# Antibody Fv variants against dihydrolipoamide acyltransferase

The target was dihydrolipoamide acyltransferase from Pseudomonadota.

Target sequence: MTQLLEIRLPSMPECWESCGACGDEEVLVAEILISPGDQVQFDDPLITLETDKTTLDIPSPYSGVVVDLHIAVGDPIGEGDLILRLRRG

Starting Fv, numbered sequentially along each chain: VH: EVQLVQSGAEVKKPGASVKVSCKASGYDFTPDTIHWVRQAPGQGLEWIGGIWPYYGKAKYRQKFQGRVTMTADTSTSTVYMELSSLRSEDTAVYYCARDPNGWVLPPDQPVEDVWGQGTLVTVSS VL: DVQVTQSPSSLSASVGDRVTITCRSSQSFQSKSGIYYLSWYLHKPGKAPQLLIYEASRRASGVPDRFSGSGSGTDFTLTISSLQPEDFATYYCMQKRGGSLTFGQGTKVEIK

Modelled complex:
Amino acid sequence: MTQLLEIRLPSMPECWESCGACGDEEVLVAEILISPGDQVQFDDPLITLETDKTTLDIPSPYSGVVVDLHIAVGDPIGEGDLILRLRRG
Amino acid sequence: EVQLVQSGAEVKKPGASVKVSCKASGYDFTPDTIHWVRQAPGQGLEWIGGIWPYYGKAKYRQKFQGRVTMTADTSTSTVYMELSSLRSEDTAVYYCARDPNGWVLPPDQPVEDVWGQGTLVTVSS
Amino acid sequence: DVQVTQSPSSLSASVGDRVTITCRSSQSFQSKSGIYYLSWYLHKPGKAPQLLIYEASRRASGVPDRFSGSGSGTDFTLTISSLQPEDFATYYCMQKRGGSLTFGQGTKVEIK
Repeated sequence: MTQLLEIRLPSMPECWESCGACGDEEVLVAEILISPGDQVQFDDPLITLETDKTTLDIPSPYSGVVVDLHIAVGDPIGEGDLILRLRRG
Repeated sequence: EVQLVQSGAEVKKPGASVKVSCKASGYDFTPDTIHWVRQAPGQGLEWIGGIWPYYGKAKYRQKFQGRVTMTADTSTSTVYMELSSLRSEDTAVYYCARDPNGWVLPPDQPVEDVWGQGTLVTVSS
Repeated sequence: DVQVTQSPSSLSASVGDRVTITCRSSQSFQSKSGIYYLSWYLHKPGKAPQLLIYEASRRASGVPDRFSGSGSGTDFTLTISSLQPEDFATYYCMQKRGGSLTFGQGTKVEIK
């Protein structure tokens, strides 16, 4: 049986230095690089975020099949927000 | 099974450095932060810093800034903490631990707690 | 700088007692989706700390239901509904903010 996982936005290294600003900072989904049904490998980029400082890729923490997306391009997003569900495998 | 296994106890003289390893096993090397926490005799838990292995980025408690370095080797699923300019006050048990508030969760299961077994570092003249 | 203060610093109790420990943070931090990264740990000498509660109110895997967490903002509570012999230990709250962890000073729960 393959495990279903929720992939949420992690603590961003960029935010570690701006603790007071992370809760107020506008971070937007710039690009979604995968679709439901896609097989991804460990470390494959899933989405790209746009911050006021830089553009960041969020990699897959596991190999698996993308089940569904819970975000769209242009969405504001923050630490802990659900990005997608992945069936590990 | 998911484990963090640390290197063995160390005895050091003041002024020396110590490097403690923490190897993950039983899962793909996690993208989540690995933290280092210590407890000196008679004291509470003290966060030293954490490392996000994907980016090779670390953040340190200000008290340790300049004396601590954390690194990761993703090919061996191992993180390291090196503490330099050791003093007797650095005598403690040092733990590595996975961030309990990680970004990957099974939706129908509670988080599994993962700590290393601890490494005693003794600093004595 | 985040300060995390527990109350009390120590307490004496008997098996079967209801125990309440509080944790106050100098700064609130809540994720955009409403999550408080506030955790509770149990620690016994010679053993690694054991996670009891994460996200303020969720029990970690294998933790008995006598342990519960509550709270919001800057004020959080760990409750042990009926203290067992294995529960005599030191308890720590821990707040995660901006990638940094801050532990409270600890609460030692001793047998009366």

All structures and binding effects described here were predicted by computation, and none was measured.

## The CDR-H3, CDR-L1 and CDR-H1 contacts

Step 1 combined VH Val104Met, VL Phe29Tyr and VL Lys32Arg, and was predicted to be deleterious. VH Val104 had rested against target Leu5, Ile7, Pro61 and Tyr62, VL Lys32 had met target Ile77, and VL Phe29 had only grazed target Glu79. The variant could not be placed reliably, so a poor fit of the longer methionine was only a possibility.

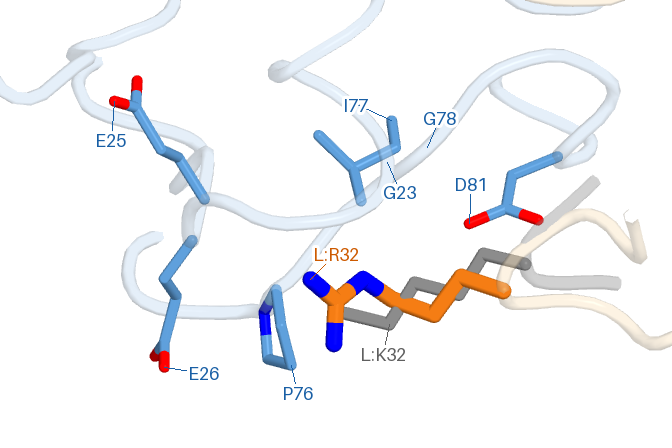
VL Lys32Arg is shown near target Pro76, Ile77 and Asp81, with the old side chain gray, the new one orange and target residues blue. Throughout, dashed lines are the polar contacts of just the one model drawn; the text goes by what most predictions agree on, which may be fewer bonds.

Step 2, VH Asp28Ser with VH Tyr54Ala, was also predicted to be deleterious. It removed a carboxylate paired with target Arg88 and a ring lying against target Phe42 and Pro59. Either loss could have mattered, and no dependable structure emerged.

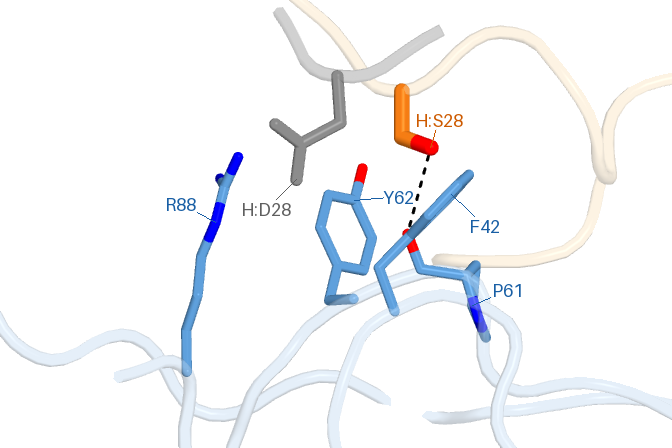
VH Asp28Ser is shown with target Tyr62 and Arg88.

In step 3, VH Pro106Tyr and VL Lys32Tyr were predicted to be beneficial, and both entered the working design. The VH tyrosine lay against target Gln3 and Leu5, which proline had scarcely reached, while the VL contact moved from target Ile77 to Pro76. VL Ser31 gained a hydrogen bond to target Asp81, although VH Asp28 lost its salt bridge and VH Trp103 its packing against target Arg8. Neither tyrosine could be credited alone.

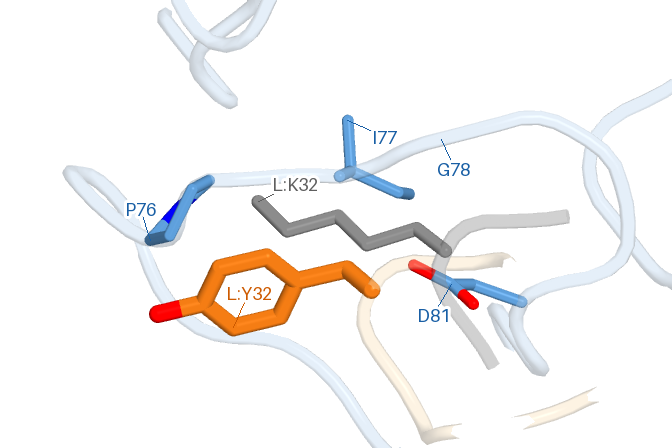
VL Lys32Tyr is shown with target Pro76, Ile77, Gly78 and Asp81.

## Around CDR-H2 and CDR-L3

Step 4 paired VH Asp28Ala with VH Lys59Ser, and the predicted effect was deleterious. Alanine settled against target Tyr62, which aspartate had by then only brushed, and serine kept lysine's contact with target Trp16. These contacts did not explain the decline.

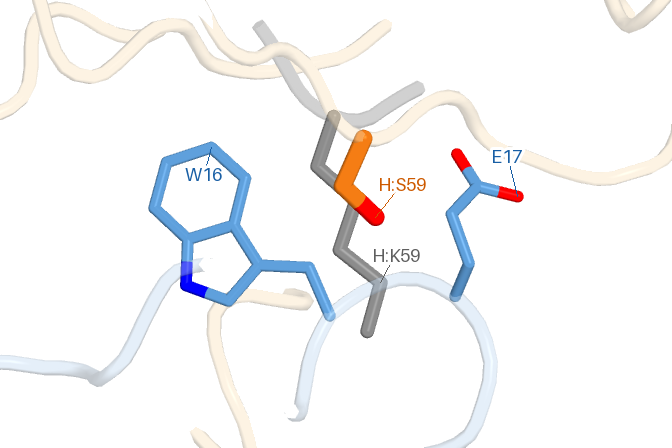
VH Lys59Ser is shown beside target Trp16 and Glu17.

VH Trp52Phe, made alone in step 5, was predicted to be beneficial and was kept. Phenylalanine retained target Pro10, Pro13 and Trp16 while giving up Ser11, and VL Tyr32 gained contact with target Gly78. Aromatic faces pack well against proline, and the smaller ring probably fitted this patch more easily.

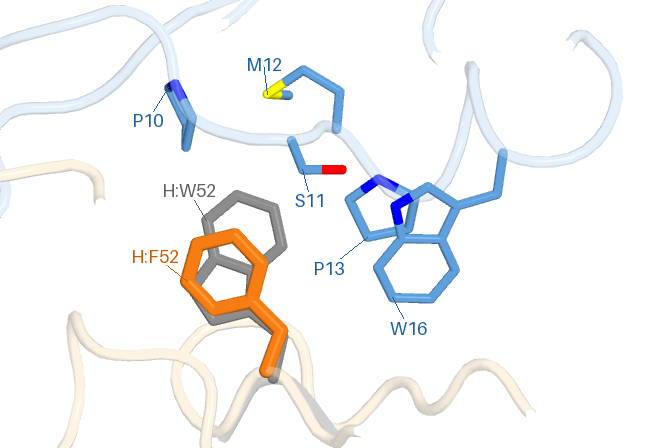
VH Trp52Phe is shown among target Pro10, Ser11, Pro13 and Trp16.

For step 6, VH Asp28Ser with VL Gly98Lys, the prediction was neutral, leaving the working design unchanged. Serine made fuller contact with target Tyr62, and lysine formed a salt bridge to target Asp24 where glycine had hardly engaged the target. Losses may have offset this: VH Phe52 left target Pro13, VL Tyr32 left target Gly78, and VL Gly99 lost its backbone hydrogen bond to target Ser11.

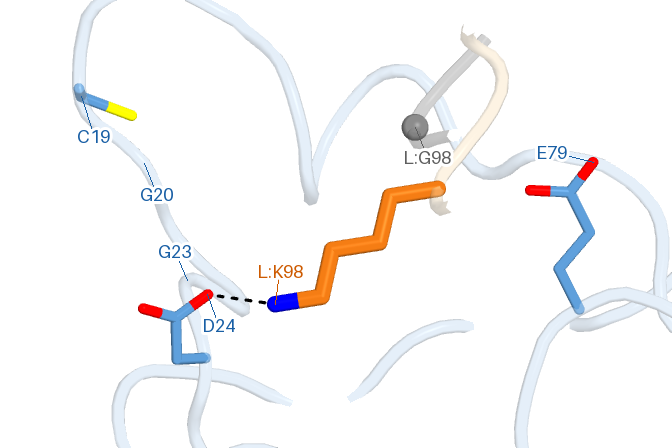
VL Gly98Lys is shown with target Asp24 and Glu79.

Step 7 introduced VH Phe52Leu and VH Tyr54Arg, which were predicted to be strongly deleterious. The phenylalanine had covered target Pro10, Pro13 and Trp16, while the tyrosine had contacted target Phe42 and Pro59 and hydrogen-bonded to Asp43. The new binding geometry was uncertain, but removing both rings plausibly cost substantial nonpolar packing.

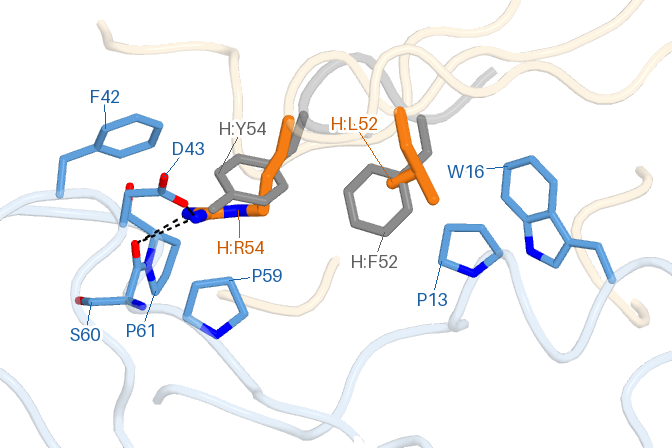
VH Phe52Leu and VH Tyr54Arg are shown with target Pro13, Trp16, Phe42, Asp43 and Pro59.

VH Trp103Met and VL Lys96Glu, in step 8, were predicted to be strongly deleterious as well. The tryptophan had spanned target Pro10, Pro59 and Pro61, its backbone bonded to that of target Arg8. The lysine had paired with target Glu79, which a glutamate would be expected to repel. Without a trustworthy model, the effect on either contact remained unknown.

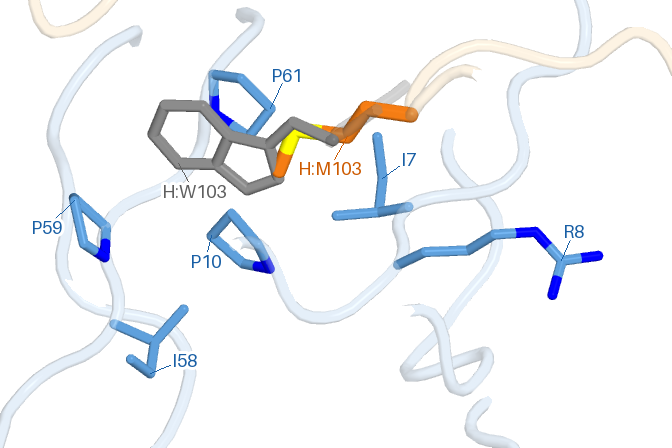
VH Trp103Met is shown among target Arg8, Pro10, Pro59 and Pro61.

The single substitution of step 9, VH Ala58Glu, was predicted to be deleterious. Both side chains only skimmed target Trp16, so local contacts offered little explanation, although VL Gly99 lost its backbone hydrogen bond to target Ser11.

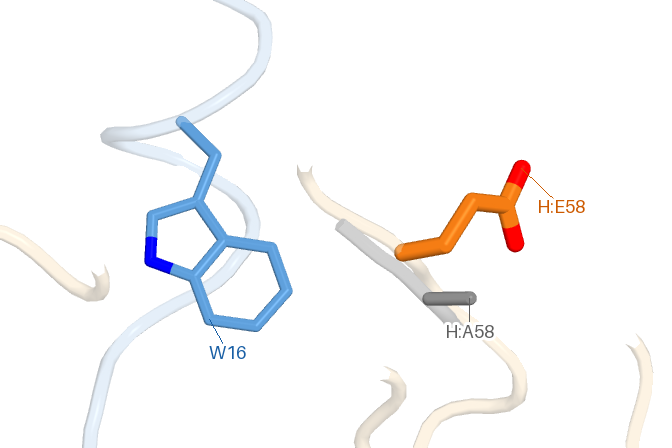
VH Ala58Glu is shown beside target Trp16.

Step 10 made VH Phe52Lys, with a strongly deleterious predicted effect. Lysine touched target Ser11 and Trp16 but abandoned Pro10 and Pro13. A flexible, charged chain was probably a poor replacement for a ring on this nonpolar surface.

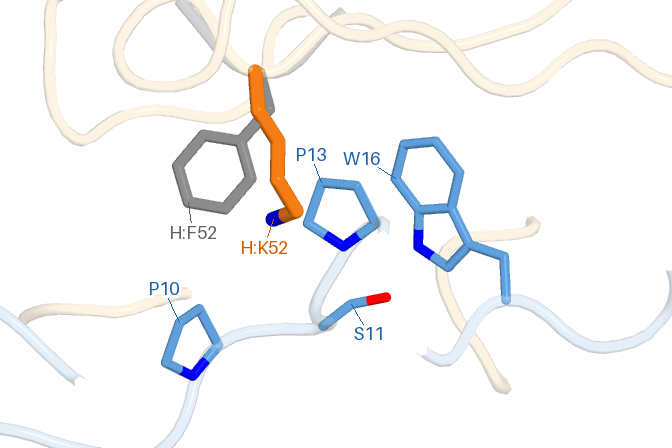
VH Phe52Lys is shown with target Pro10, Ser11, Pro13 and Trp16.

## The target's N-terminal strand and adjoining loop

In step 11, VH Pro31Leu and VH Pro107Val were predicted to be beneficial and joined the working design. Leucine extended the contact at target Pro61 to Tyr62. Valine kept proline's packing along target Leu4, Leu5 and Glu6 and added a main-chain hydrogen bond with Leu4. Proline lacks an amide hydrogen, so better strand pairing was a plausible contributor, though it was not isolated. Meanwhile VH Phe52 lost target Pro13, and VL Gly99 its bond to target Ser11.

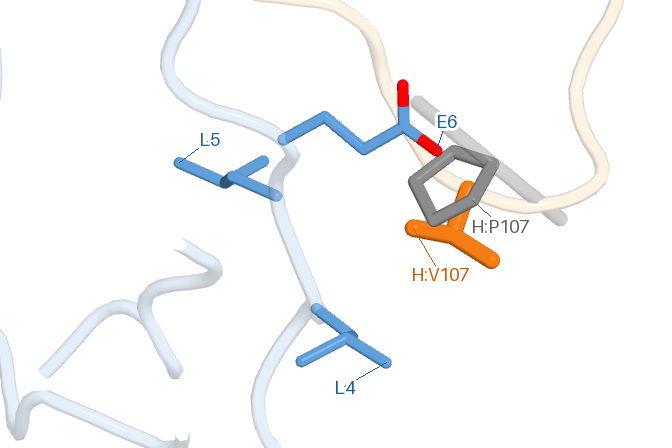
VH Pro107Val is shown along target Leu4, Leu5 and Glu6.

VH Phe52Arg followed in step 12 and was predicted to be strongly deleterious. Phenylalanine had been touching target Pro10 and Ser11, whereas arginine contacted Pro10 and Trp16 and hydrogen-bonded to the Ser11 backbone. As with lysine, the result suggested that charge was costly here, even with an added hydrogen bond.

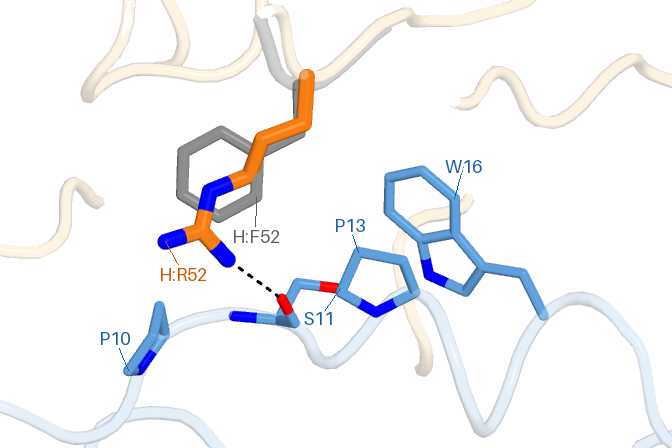
VH Phe52Arg is shown with target Pro10, Ser11, Pro13 and Trp16.

## CDR-L1 and the VH periphery

Step 13 combined the reversions VH Leu31Pro and VH Tyr106Pro with VL Tyr37Leu. The set was predicted to be beneficial and was carried forward. VH Pro31 kept target Pro61 and Tyr62, while VH Pro106 largely withdrew from target Gln3 and Leu5. VL Leu37 gave up tyrosine's hydrogen bonds to target Arg8 and the Gly80 backbone, and lay against Glu79 and Gly80.

Elsewhere, VH Lys57 reached target Trp16, VL Ile35 met target Gly80 and VL Arg58 formed a salt bridge with target Glu6, while VH Leu105 left target Arg8. The smaller VL side chain may have let the interface settle differently, but its share could not be separated from the reversions.

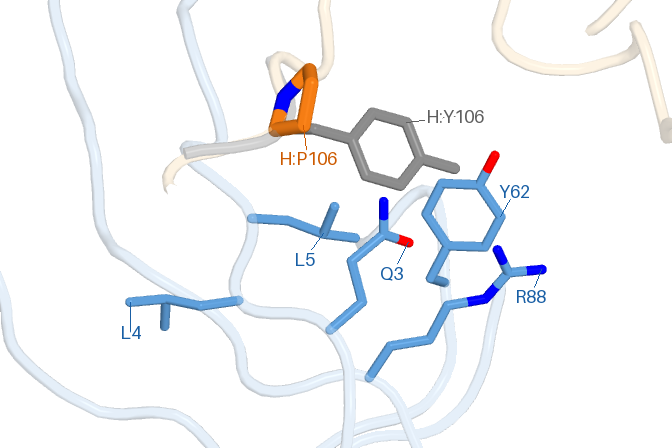
VH Tyr106Pro is shown near target Gln3, Leu4 and Leu5.

Step 14 brought VL Tyr32Arg, VL Leu37Ile and VL Gly99Arg, together predicted to be deleterious. VL Arg32 kept most of tyrosine's contacts but packed against target Asp81 in place of Gly78. VL Ile37 held no consistent contact, and VL Arg99 traded a backbone hydrogen bond to target Glu79 for contact with Ser11 and Trp16. VL Ser31 and VL Ile35 also disengaged from target Asp81 and Gly80, suggesting a looser fit along that loop.

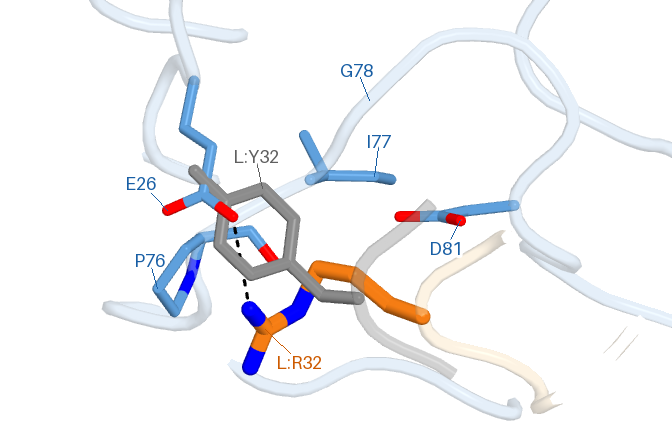
VL Tyr32Arg is shown with target Pro76, Ile77, Gly78 and Asp81.

For VH Ala58Ile with VH Asp108Thr, in step 15, the prediction was strongly deleterious. Before and after, these positions only grazed target Trp16 and Leu4, respectively. VL Ile35 and VL Leu37 lost target Gly80, while VL Arg97 gained a salt bridge to target Asp24 and VH Leu105 met target Arg8. These shifts did not readily account for so large a decline.

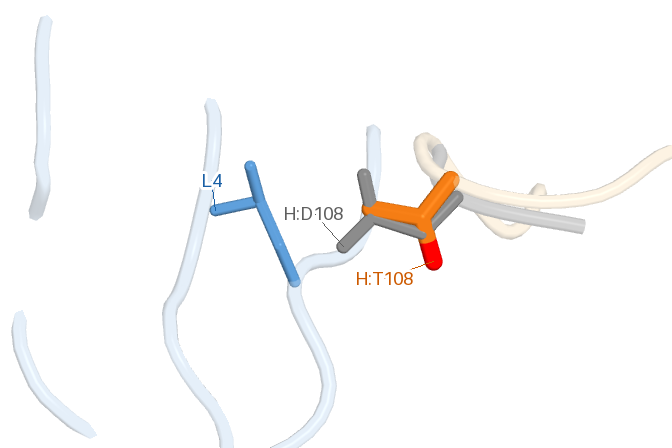
VH Asp108Thr is shown beside target Leu4.

Step 16, VL Ser31Ala with VL Leu37Trp, was predicted to be neutral and was not adopted. Alanine forfeited the hydrogen bond to target Asp81, while tryptophan kept target Glu79 and Gly80 and added Ser11. VL Lys96 and VL Gly99 lost their polar links to target Glu79, perhaps balanced by new VH packing against target Arg8, Met12 and Trp16.

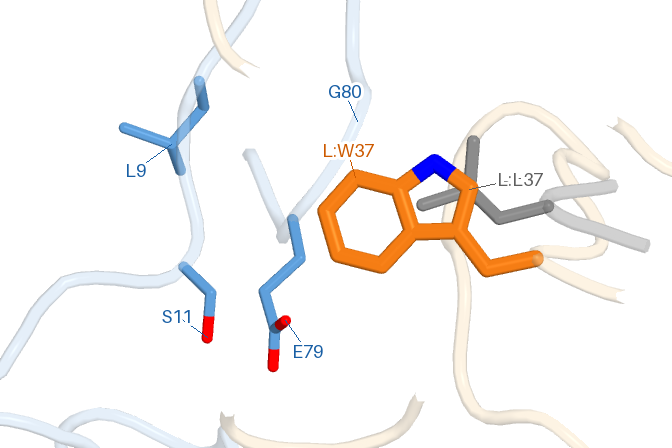
VL Leu37Trp is shown with target Ser11, Glu79 and Gly80.

## The whole interface

The working design from step 13 was the best overall and was predicted to bind far better than the start. It differed by VH Trp52Phe, VH Pro107Val, VL Lys32Tyr and VL Tyr37Leu, and its interface was modelled with confidence.

Final Fv: VH: EVQLVQSGAEVKKPGASVKVSCKASGYDFTPDTIHWVRQAPGQGLEWIGGIFPYYGKAKYRQKFQGRVTMTADTSTSTVYMELSSLRSEDTAVYYCARDPNGWVLPVDQPVEDVWGQGTLVTVSS VL: DVQVTQSPSSLSASVGDRVTITCRSSQSFQSYSGIYLLSWYLHKPGKAPQLLIYEASRRASGVPDRFSGSGSGTDFTLTISSLQPEDFATYYCMQKRGGSLTFGQGTKVEIK

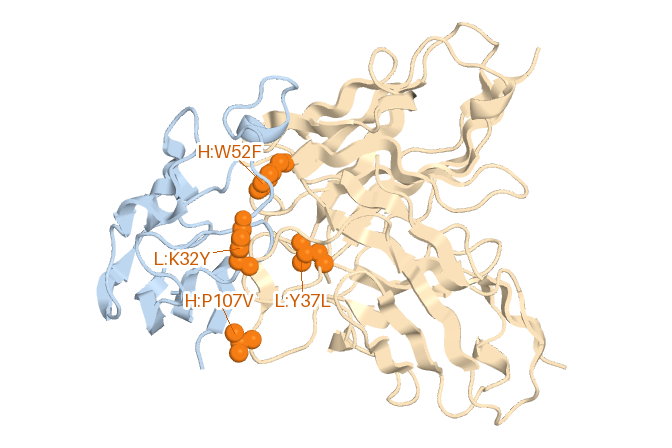
The final complex is shown with the target pale blue, the binder pale orange and the side chains that differ from the start as orange spheres.

The predictions favored aromatic rings against the target's proline-rich surfaces. The clearest case was VH position 52, where phenylalanine surpassed tryptophan and both lysine and arginine fared far worse. VH Tyr54, VH Trp103 and the compact VH Val104 also appeared worth keeping, although each was changed only in combination. Along the target's N-terminal strand, the favored design used the backbones of VH Trp103, Leu105 and Val107 to pair with target Arg8, Glu6 and Leu4.

Against the target loop from Pro76 to Asp81, the predictions favored a combination of aromatic VL Tyr32, nonpolar VL Leu37, hydrogen-bonding VL Ser31 and Ser33, and positive VL Lys96. The bonds from VL Ser31 and Lys96 seemed replaceable when packing grew elsewhere. The predictions argued against charge at VH position 52, stripping the central rings, and enlarging VH Ala58 despite its slight contact. New salt bridges to target Asp24 accompanied no predicted improvement.